Designing an antibody Fv against a single-stranded DNA-binding protein

The binder covers a surface of beta strands and connecting loops, where charged and polar side chains lie among hydrophobic ones. This surface belongs to our target, the SSB domain of the single-stranded DNA-binding protein from Mesorhizobium japonicum.

Target sequence: VNKVILVGNLGADPEIRRLNSGEPVVNIRIATSESWRDKNSGERKEKTEWHNVVIFNEGIAKVAEQYLKKGMKVYVEGQLQTRKWQDQTGADKYTTEVVLQRFRGEL

Starting heavy-chain and light-chain variable domains: VH: EVQLVQSGAEVKKPGSSVKVSCKASGGTYDINASSWVRQAPGQGLEWMGAIVINYGMPNYAQKFQGRVTITADESTSTAYMELSSLRSEDTAVYYCARPGTFKDSRLYWGQGTLVTVSS VL: NFMLTQPHSVSESPGKTVTISCTRSSGEKITNYVQWYQQRPGSAPTTVIYEASKRPSGVPDRFSGSIDSSSNSASLTISGLKTEDEADYYCQSYDSSLYEAVFGGGTKLTVL

Folding the sequences together gives this model.
């Protein structure tokens, strides 16, 4: 099973792009945060993780474009995918994203 | 600048298949798509399908579903379109197209590949 | 699914202005995702307008594009016509229900 669930806040307005066919692709970044009290110091600690989400689902992409804004809290269900690409020097790079496939996903 | 170079012209018999390649140089290596469009003699442009290269996500026009396979090889920056069960009406120039940069949705087009299907 | 309708041909004199229409059939409204391609005889198409109104670098500013929501259409306008503008012109949009690109039938522009 490959399913990822994220609940967090948008770090920026969604970035909307179109493939050459016209198919929309929406990128969002979601911040998830944990906080706890450090037993040694008594201080409140916080850790934030950033997650890249790519939306190919047309209905979800439309909702994201119309309604989502920086700071909003969102729930996302998608699949984890790591893609390979090469930078300008020819070095292999890997990017891990939560992908909402065509006809799949929840937002 | 993106440059797209396609494989050479082919002559095929009905019932066979053809695989056309499209090699890209330049451009971005982030999210890319490779589209395939054909044009029969004296006719307009007809979209066949595309692949989102980095995700391996092909999408085919309903007319070609079951006969077309679009693939990509990221290591060589090459996309492929294979059309099977060829008929005489598949005689056309086959173009590949893709965007130049991540934020630029204009198409760059290959030079075209003539595929002639004759009995 | 929908169709994009273009006039079969248009003609106009050098120096004048021509407009080529691209009308989306009934159903969903036309969006800003409209591409315009120029194809000279024997050549591959090239992009002259993308996203309804944007020009790629290298395309003269006498090429412009627009959307008219009331008629559910897009338009390509070429001012200051030159003989080199004689070509076939295609509009393209997107069918969101099928995830497919849709091309208009093409318009042959003749510059007399």
């Amino acid at each position: 099973v490959n399913k990822v669930i994220l609940v967090g806040n948008l770090g920026a307005d969604p970035e909307i792009r179109r493939l050459n066919s016209g198919e929309p692709v929406v990128n969002i970044r979601i911040a998830t945060s944990e906080s706890w009290r450090d037993k040694n110091s008594g201080e409140r600690k916080e850790k934030t993780e950033w997650h890249n989400v790519v939306i190919f689902n047309e209905g979800i992409a439309k909702v994201a474009e119309q309604y989502l804004k920086k700071g909003m809290k969102v729930y996302v269900e998608g699949q984890l995918q790591t893609r390979k690409w090469q930078d300008q020097t020819g070095a292999d790079k890997y990017t891990t994203e939560v992908v909402l496939q065509r006809f799949r996903g929840e937002l | 600048e993106v440059q797209l170079v396609q494989s050479g012209a082919e002559v095929k018999k009905p019932g066979s298949s053809v695989k056309v390649s499209c090699k890209a140089s330049g451009g971005t290596y982030d999210i890319n798509a490779s589209s395939w469009v054909r044009q029969a003699p004296g006719q307009g442009l007809e979209w066949m399908g595309a692949i989102v290269i980095n995700y391996g996500m092909p999408n085919y026009a309903q007319k070609f579903q079951g006969r077309v396979t679009i693939t990509a090889d990221e290591s060589t920056s090459t996309a492929y379109m294979e059309l099977s069960s060829l008929r005489s009406e598949d005689t056309a120039v086959y173009y590949c197209a893709r965007p130049g940069t991540f934020k630029d949705s204009r198409l760059y087009w290959g030079q075209g590949t003539l595929v002639t299907v004759s009995s | 699914n929908f169709m994009l309708t273009q006039p079969h041909s248009v003609s106009e004199s050098p120096g004048k202005t021509v407009t080529i229409s691209c009308t989306r059939s009934s159903g969903e409204k036309i969006t800003n995702y409209v591409q315009w391609y120029q194809q000279r005889p024997g050549s591959a198409p090239t992009t002259v307008i993308y996203e309804a109104s944007k020009r790629p670098s290298g395309v003269p500013d006498r090429f412009s594009g627009s959307i008219d929501s009331s008629s559910n259409s897009a338009s390509l306008t070429i001012s200051g016509l030159k003989t080199e503008d004689e070509a076939d012109y295609y509009c393209q949009s997107y069918d969101s229900s099928l995830y497919e690109a849709v091309f208009g039938g093409g318009t042959k522009l003749t510059v007399l």

Residues are numbered sequentially along each chain, without an antibody numbering scheme. Every structure and outcome here is a computational prediction, untested by experiment.

At the start, both CDR3 loops meet the target loop containing Asn20 and Ser21. CDR-H2 lies over target Phe56, Arg83 and Arg102, while CDR-H1 and CDR-H3 reach target Arg17. Each design is made from the best design so far and compared with it.

1. With heavy-chain Ile31 to Glu, heavy-chain Met57 to Asp and light-chain Tyr99 to Ile in place, the target is predicted to be engaged about as well as by the starting design. Glu31 forms salt bridges with target Arg17 and Arg83, but sits near the negative charge of target Glu97. Asp57 loses contact with target Phe56, and Ile99 no longer reaches target Arg102 or Phe103. The new charge pairs may be offset by repulsion and lost packing. None of the edits is kept.

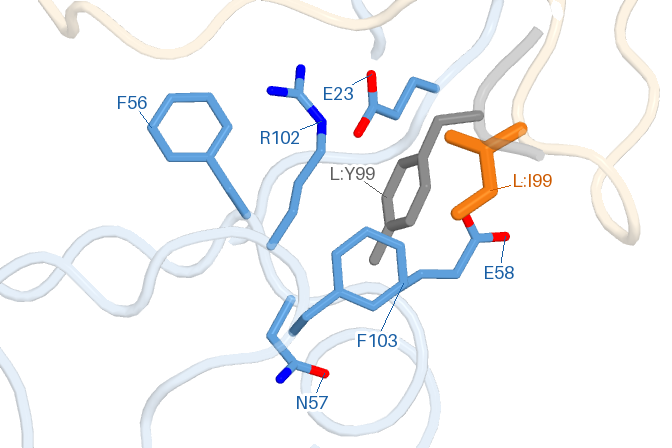
Light-chain Tyr99 to Ile near target Glu23, Glu58, Arg102 and Phe103, with the old side chain gray, the new one orange and target residues blue. Dashes in these pictures mark polar contacts in a single prediction; some don't hold up in repeat predictions, and the text doesn't count them.

2. Heavy-chain Phe102 to Trp, in CDR-H3, draws a call of no real difference in predicted binding. Either ring rests against target Arg17. Trp102 adds a backbone hydrogen bond there, while CDR-H2 loses contacts with target Arg102. The larger ring shows no net advantage, so Phe stays.

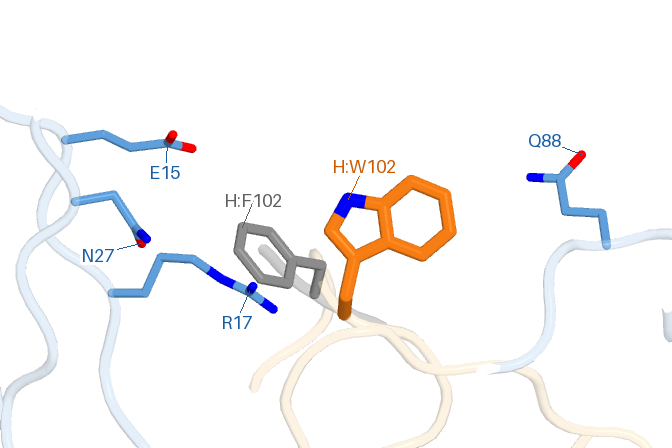
Heavy-chain Phe102 to Trp, with target Glu15, Arg17, Asn27 and Gln88.

3. If the binder undergoes heavy-chain Tyr29 to Pro, heavy-chain Ser105 to Ile and light-chain Tyr94 to Ala, its complex is expected to form about as readily. Light-chain Tyr94 lies along target Ser21 through Pro24, whereas Ala reaches only Ser21. Pro29 gives up target Gln86 and grazes target Arg83, and Ile105 just reaches target Arg17. The whole binder also shifts, making individual effects hard to read. The edits are dropped.

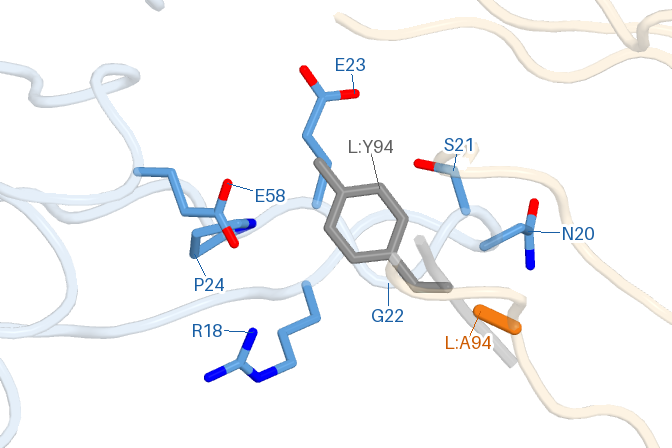
Light-chain Tyr94 to Ala, beside target Arg18 and the stretch from Asn20 to Pro24.

4. Predicted binding after heavy-chain Thr28 to Ser and Pro99 to Glu is greatly improved. Position 28 has no lasting target contact in either form. In CDR-H3, Pro99 simply rests against target Asn20, while Glu also hydrogen bonds to that residue's backbone and contacts target Leu19. Heavy-chain Ile31 and Asn54 gain backbone hydrogen bonds to target Arg17 and Gln81, respectively. A longer, polar side chain plausibly suits this loop's exposed backbone, although neither edit is tested alone. Both are carried forward.

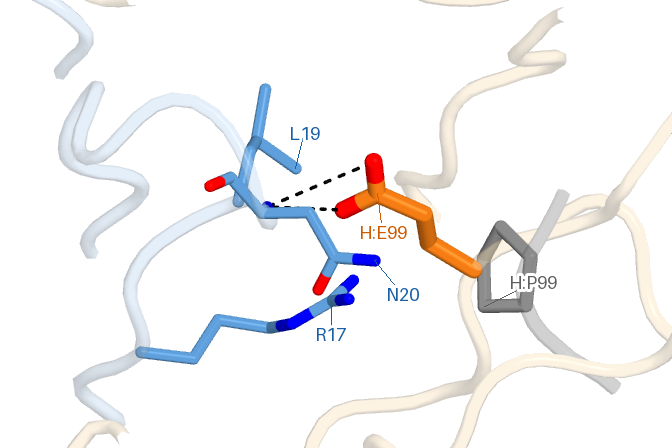
Heavy-chain Pro99 to Glu, with target Arg17, Leu19 and Asn20.

5. This design combines heavy-chain Met57 to Trp with light-chain Tyr94 to His, and the computed verdict is neutral for binding. Trp57 keeps contact with target Phe56 but trades target Arg102 for Gln101. His94 covers target Ser21 and Gly22 as Tyr does. The new rings seem to offer roughly equivalent packing, and neither is kept.

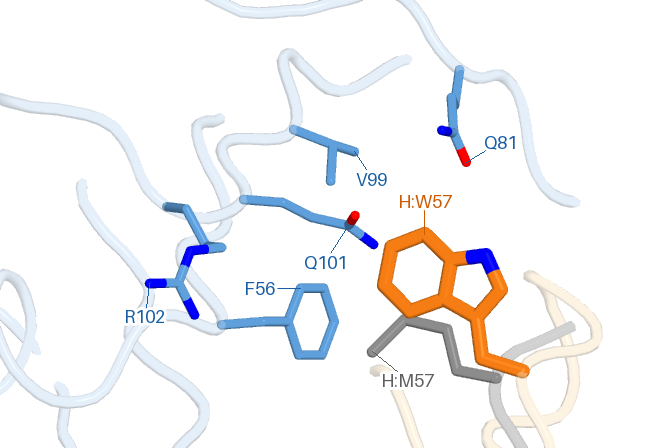
Heavy-chain Met57 to Trp, near target Phe56, Gln101 and Arg102.

6. With heavy-chain Ser105 to Pro in place, the target is predicted to be engaged slightly better than by the best design so far. Ser105 only brushes target Arg17, and Pro makes no consistent contact, so the contacts do not explain the gain. Proline restricts the backbone and may help hold CDR-H3 in a useful shape. The edit is carried forward.

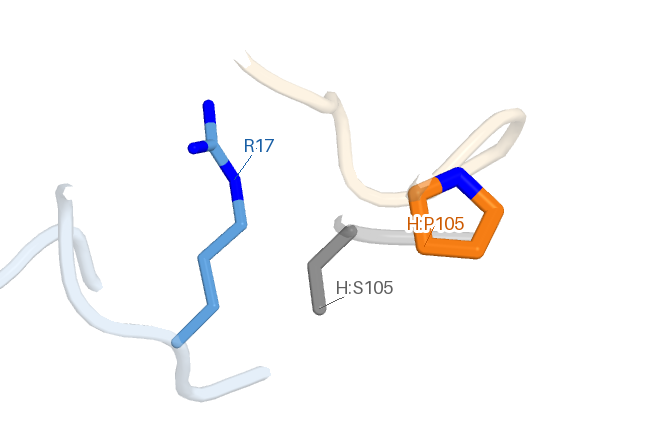
Heavy-chain Ser105 to Pro, with target Arg17.

7. For heavy-chain Pro58 to Gln, the call is essentially no difference in modelled binding. Both residues hydrogen bond to target Arg102 through the backbone, which may explain why this CDR-H2 position tolerates a different side chain. Pro58 stays.

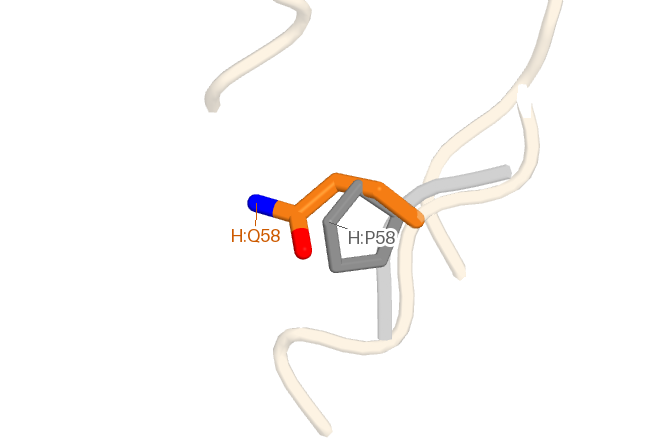
Heavy-chain Pro58 to Gln, with no target residue near enough to be drawn.

8. If the binder takes heavy-chain Thr101 to Val and light-chain Ser96 to Thr, the complex is predicted to form about as readily. Thr101 hardly reaches target Arg17, whereas Val, with a methyl in place of the hydroxyl, settles against target Arg17 and Val25. However, heavy-chain Ile31 and Gly100 lose their backbone hydrogen bonds to that arginine, perhaps cancelling the benefit. Light-chain position 96 has no stable contact either way. Neither edit is kept from this design.

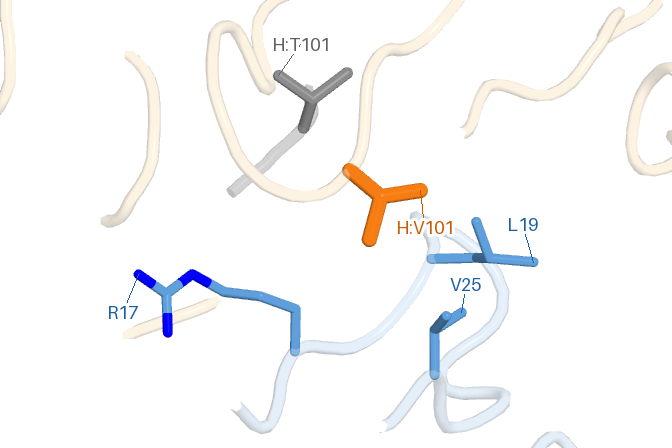
Heavy-chain Thr101 to Val, with target Arg17, Leu19 and Val25.

9. Binding after heavy-chain Tyr29 to Pro, heavy-chain Val52 to Ile and light-chain Tyr94 to Gly is predicted to be reduced. Pro29 preserves the contacts with target Arg83 and Trp85, and Ile52 reaches target Leu19 as well as Phe56. Gly94 gives up the ring's packing against target Arg18, Ser21 and Gly22 and only skims the loop. Heavy-chain Asn54 and Tyr55 lose hydrogen bonds to target Gln81 and Arg83, so extra bulk at position 52 may disturb CDR-H2, though the cause is not isolated. The design is set aside.

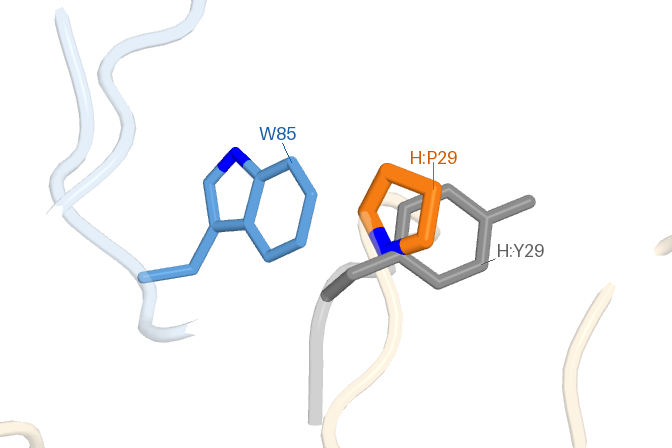
Heavy-chain Tyr29 to Pro, with target Trp85.

10. Here the edit is heavy-chain Tyr29 to Pro alone, and the predicted verdict is neutral for binding. Pro keeps both the backbone hydrogen bond to target Arg83 and the contact with target Trp85. The tyrosine ring therefore seems dispensable, and the loss in design 9 probably involves the other edits. The best design so far is unchanged.

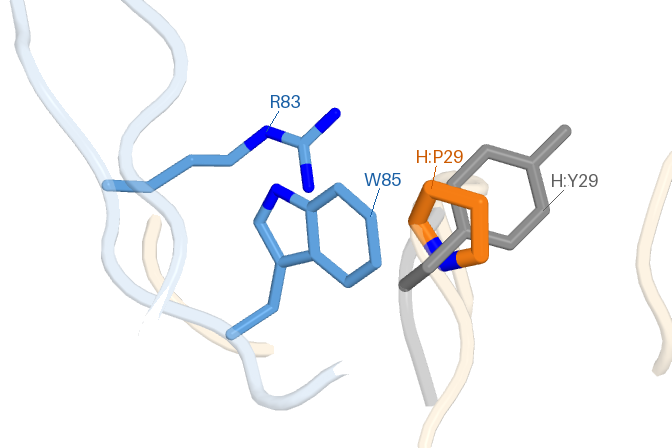
Heavy-chain Tyr29 to Pro, with target Arg83 and Trp85.

11. With heavy-chain Asn59 to Tyr, heavy-chain Glu99 to Phe and light-chain Ala101 to Ser in place, the target is predicted to be engaged far worse than by the best design so far. Tyr59 keeps a hydrogen bond to target Glu23 and adds one to target Arg102, while Ser101 bonds to the backbone of target Asn20. Phe99 lies against target Arg17 and Leu19, but its ring cannot replace the glutamate's hydrogen bond to the Asn20 backbone. Together with design 4, this suggests that heavy-chain Glu99 matters, although the other edits may contribute. All are dropped.

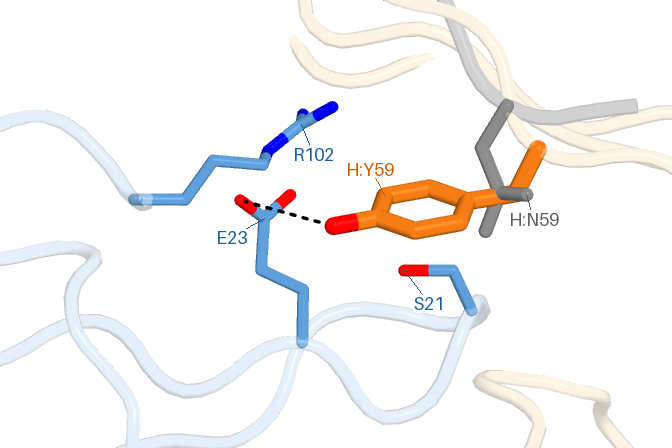
Heavy-chain Asn59 to Tyr, with target Ser21, Glu23 and Arg102.

12. For heavy-chain Asp30 to Ala, Met57 to Tyr and Phe102 to Met, the call is worse predicted binding. Ala30 gains a backbone hydrogen bond to target Arg83, and Tyr57 gains a hydrogen bond to target Gln101. But where Phe102 spreads over target Glu15, Ile16, Arg17, Val25 and Asn27, Met retains only Glu15 and Arg17. Losing a broad, flat ring against these strands is a plausible cause, though it is not tested separately. None of the edits is kept.

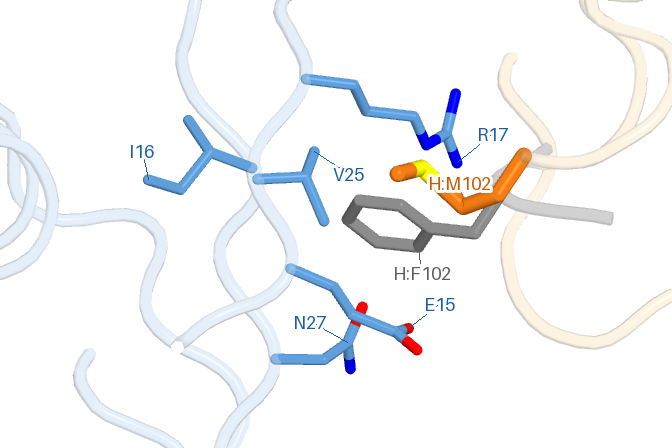
Heavy-chain Phe102 to Met, with target Glu15, Ile16, Arg17, Val25 and Asn27.

13. If the binder undergoes heavy-chain Tyr29 to Pro, heavy-chain Thr101 to Val and light-chain Tyr94 to Gly, its complex is expected to form more readily. Pro29 maintains the contacts with target Arg83 and Trp85. Val101 fits against target Arg17 and Val25 and makes a backbone hydrogen bond to the arginine. Gly94 exchanges ring packing for a backbone-to-backbone hydrogen bond with target Asn20, perhaps because glycine allows a closer approach. Each edit has already appeared in a design that brings no gain, so the benefit seems to depend on context. All three are carried forward.

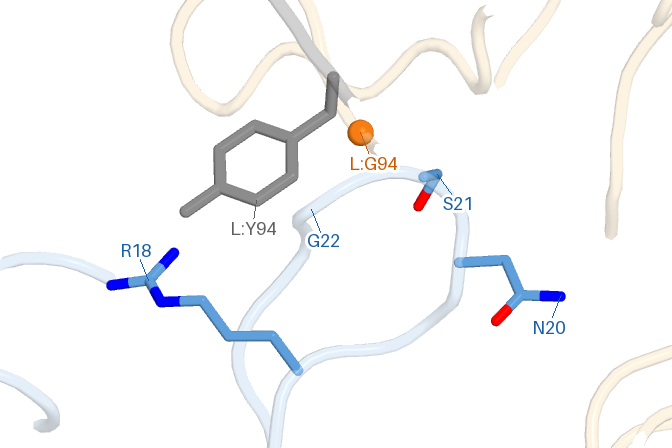
Light-chain Tyr94 to Gly, with target Arg18, Asn20, Ser21 and Gly22.

14. Modelled binding after heavy-chain Pro29 to Trp and light-chain Lys54 to Trp is about unchanged. Trp54 removes a positive charge near target Arg17 but makes no firm contact itself. Trp29 loses the backbone hydrogen bond to target Arg83 and only grazes target Trp85 and Gln86. Relief of repulsion may balance the poorer fit. Neither edit is kept.

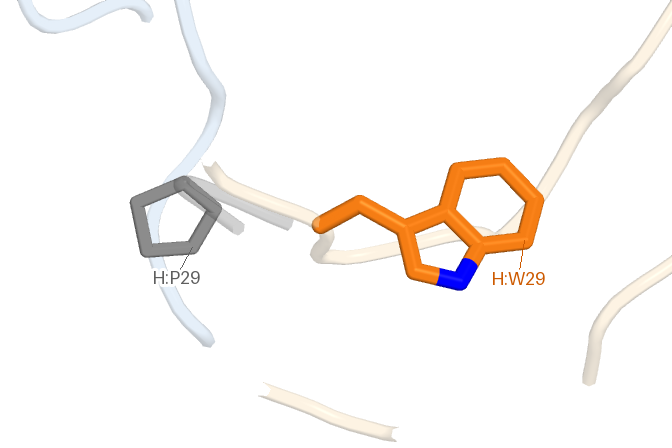
Heavy-chain Pro29 to Trp, with the old binder overlaid on the new pose and no target residue near enough to be drawn.

15. This design pairs light-chain Tyr50 to Glu with light-chain Ser96 to Tyr, and the computed verdict is neutral for binding. Framework position 50 makes no sustained contact before or after. Tyr96 turns glancing contacts with target Arg18 and Gly22 into packing, but light-chain Gln92 loses a hydrogen bond to target Asn20, possibly an even trade. Both edits are dropped.

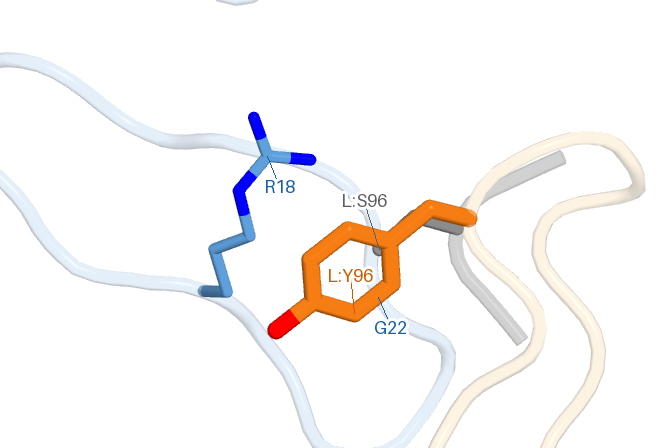
Light-chain Ser96 to Tyr, with target Arg18 and Gly22.

16. With light-chain Ser96 to Gly in place, the target is predicted to be engaged worse than by the best design so far. Both residues touch the target only lightly, around Gly22, so local contacts explain little. Farther away, heavy-chain Asn54 and Tyr55 lose hydrogen bonds to target Gln81 and Arg83. Glycine here may loosen CDR-L3 and alter how the binder sits. Ser96 stays.

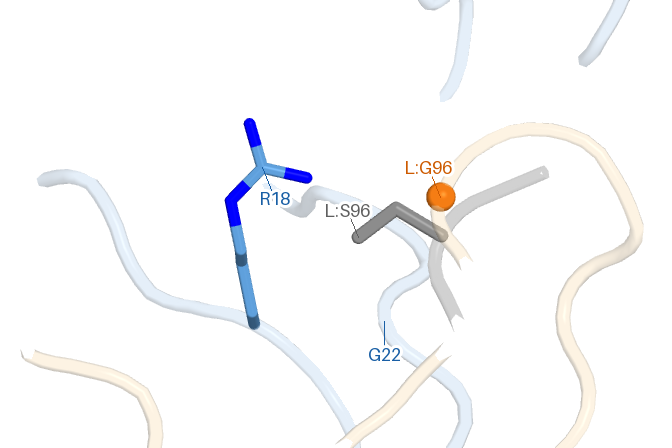
Light-chain Ser96 to Gly, with target Arg18 and Gly22.

17. For heavy-chain Ile31 to Lys, the call is slightly worse predicted binding. Lys keeps the contact with target Val54 and adds a hydrogen bond to target Asn27 and a salt bridge with target Glu97. It also brings positive charge close to target Arg83, which loses its contacts with heavy-chain Tyr55. As with Glu in design 1, a charge here finds both a partner and a like-charged neighbor, which may explain why neither design gains. Ile31 stays.

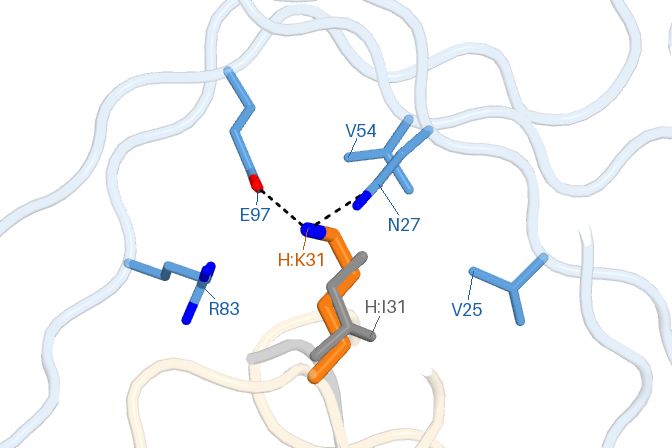
Heavy-chain Ile31 to Lys, with target Asn27, Val54, Arg83 and Glu97.

The best design overall is design 13. It carries heavy-chain Thr28 to Ser, Tyr29 to Pro, Pro99 to Glu, Thr101 to Val and Ser105 to Pro, plus light-chain Tyr94 to Gly. Its predicted binding is far better than that of the starting design, with moderate confidence in the modelled interface.

Final sequences: VH: EVQLVQSGAEVKKPGSSVKVSCKASGGSPDINASSWVRQAPGQGLEWMGAIVINYGMPNYAQKFQGRVTITADESTSTAYMELSSLRSEDTAVYYCAREGVFKDPRLYWGQGTLVTVSS VL: NFMLTQPHSVSESPGKTVTISCTRSSGEKITNYVQWYQQRPGSAPTTVIYEASKRPSGVPDRFSGSIDSSSNSASLTISGLKTEDEADYYCQSGDSSLYEAVFGGGTKLTVL

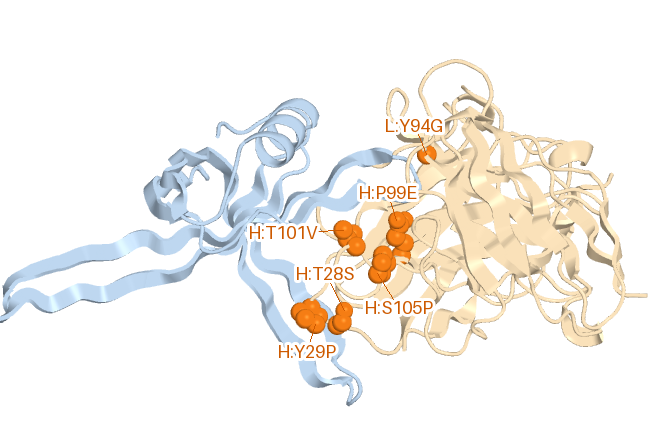
The whole final complex, with the target pale blue, the binder pale orange and side chains that differ from the start as orange spheres.

What does this target want from a binder? Around target Asn20, the predictions favor hydrogen-bonding partners: heavy-chain Glu99, light-chain Gln35, Tyr37 and Gln92, and the backbone of light-chain Gly94. Over target Arg17 and Val25, they favor an aromatic ring at heavy-chain position 102 and a compact hydrophobic residue at 101. The advantage of heavy-chain Val101 and light-chain Gly94 appears only when they come together, alongside heavy-chain Pro29. Proline at heavy-chain position 105 adds a slight predicted benefit.

Across target Phe56, Gln81 and Arg83, the favored design keeps a small hydrophobic heavy-chain Val52 and the hydrogen bonds of heavy-chain Asn54 and Tyr55. Uncharged heavy-chain Ile31 suits the mixed charges nearby, and larger rings at heavy-chain positions 29, 57 and 102 show no advantage in the designs tried. The predictions argue against Lys at heavy-chain position 31 and Gly at light-chain position 96. Less directly, because other edits accompany them, they also argue against heavy-chain Glu99 to Phe, Phe102 to Met and Val52 to Ile.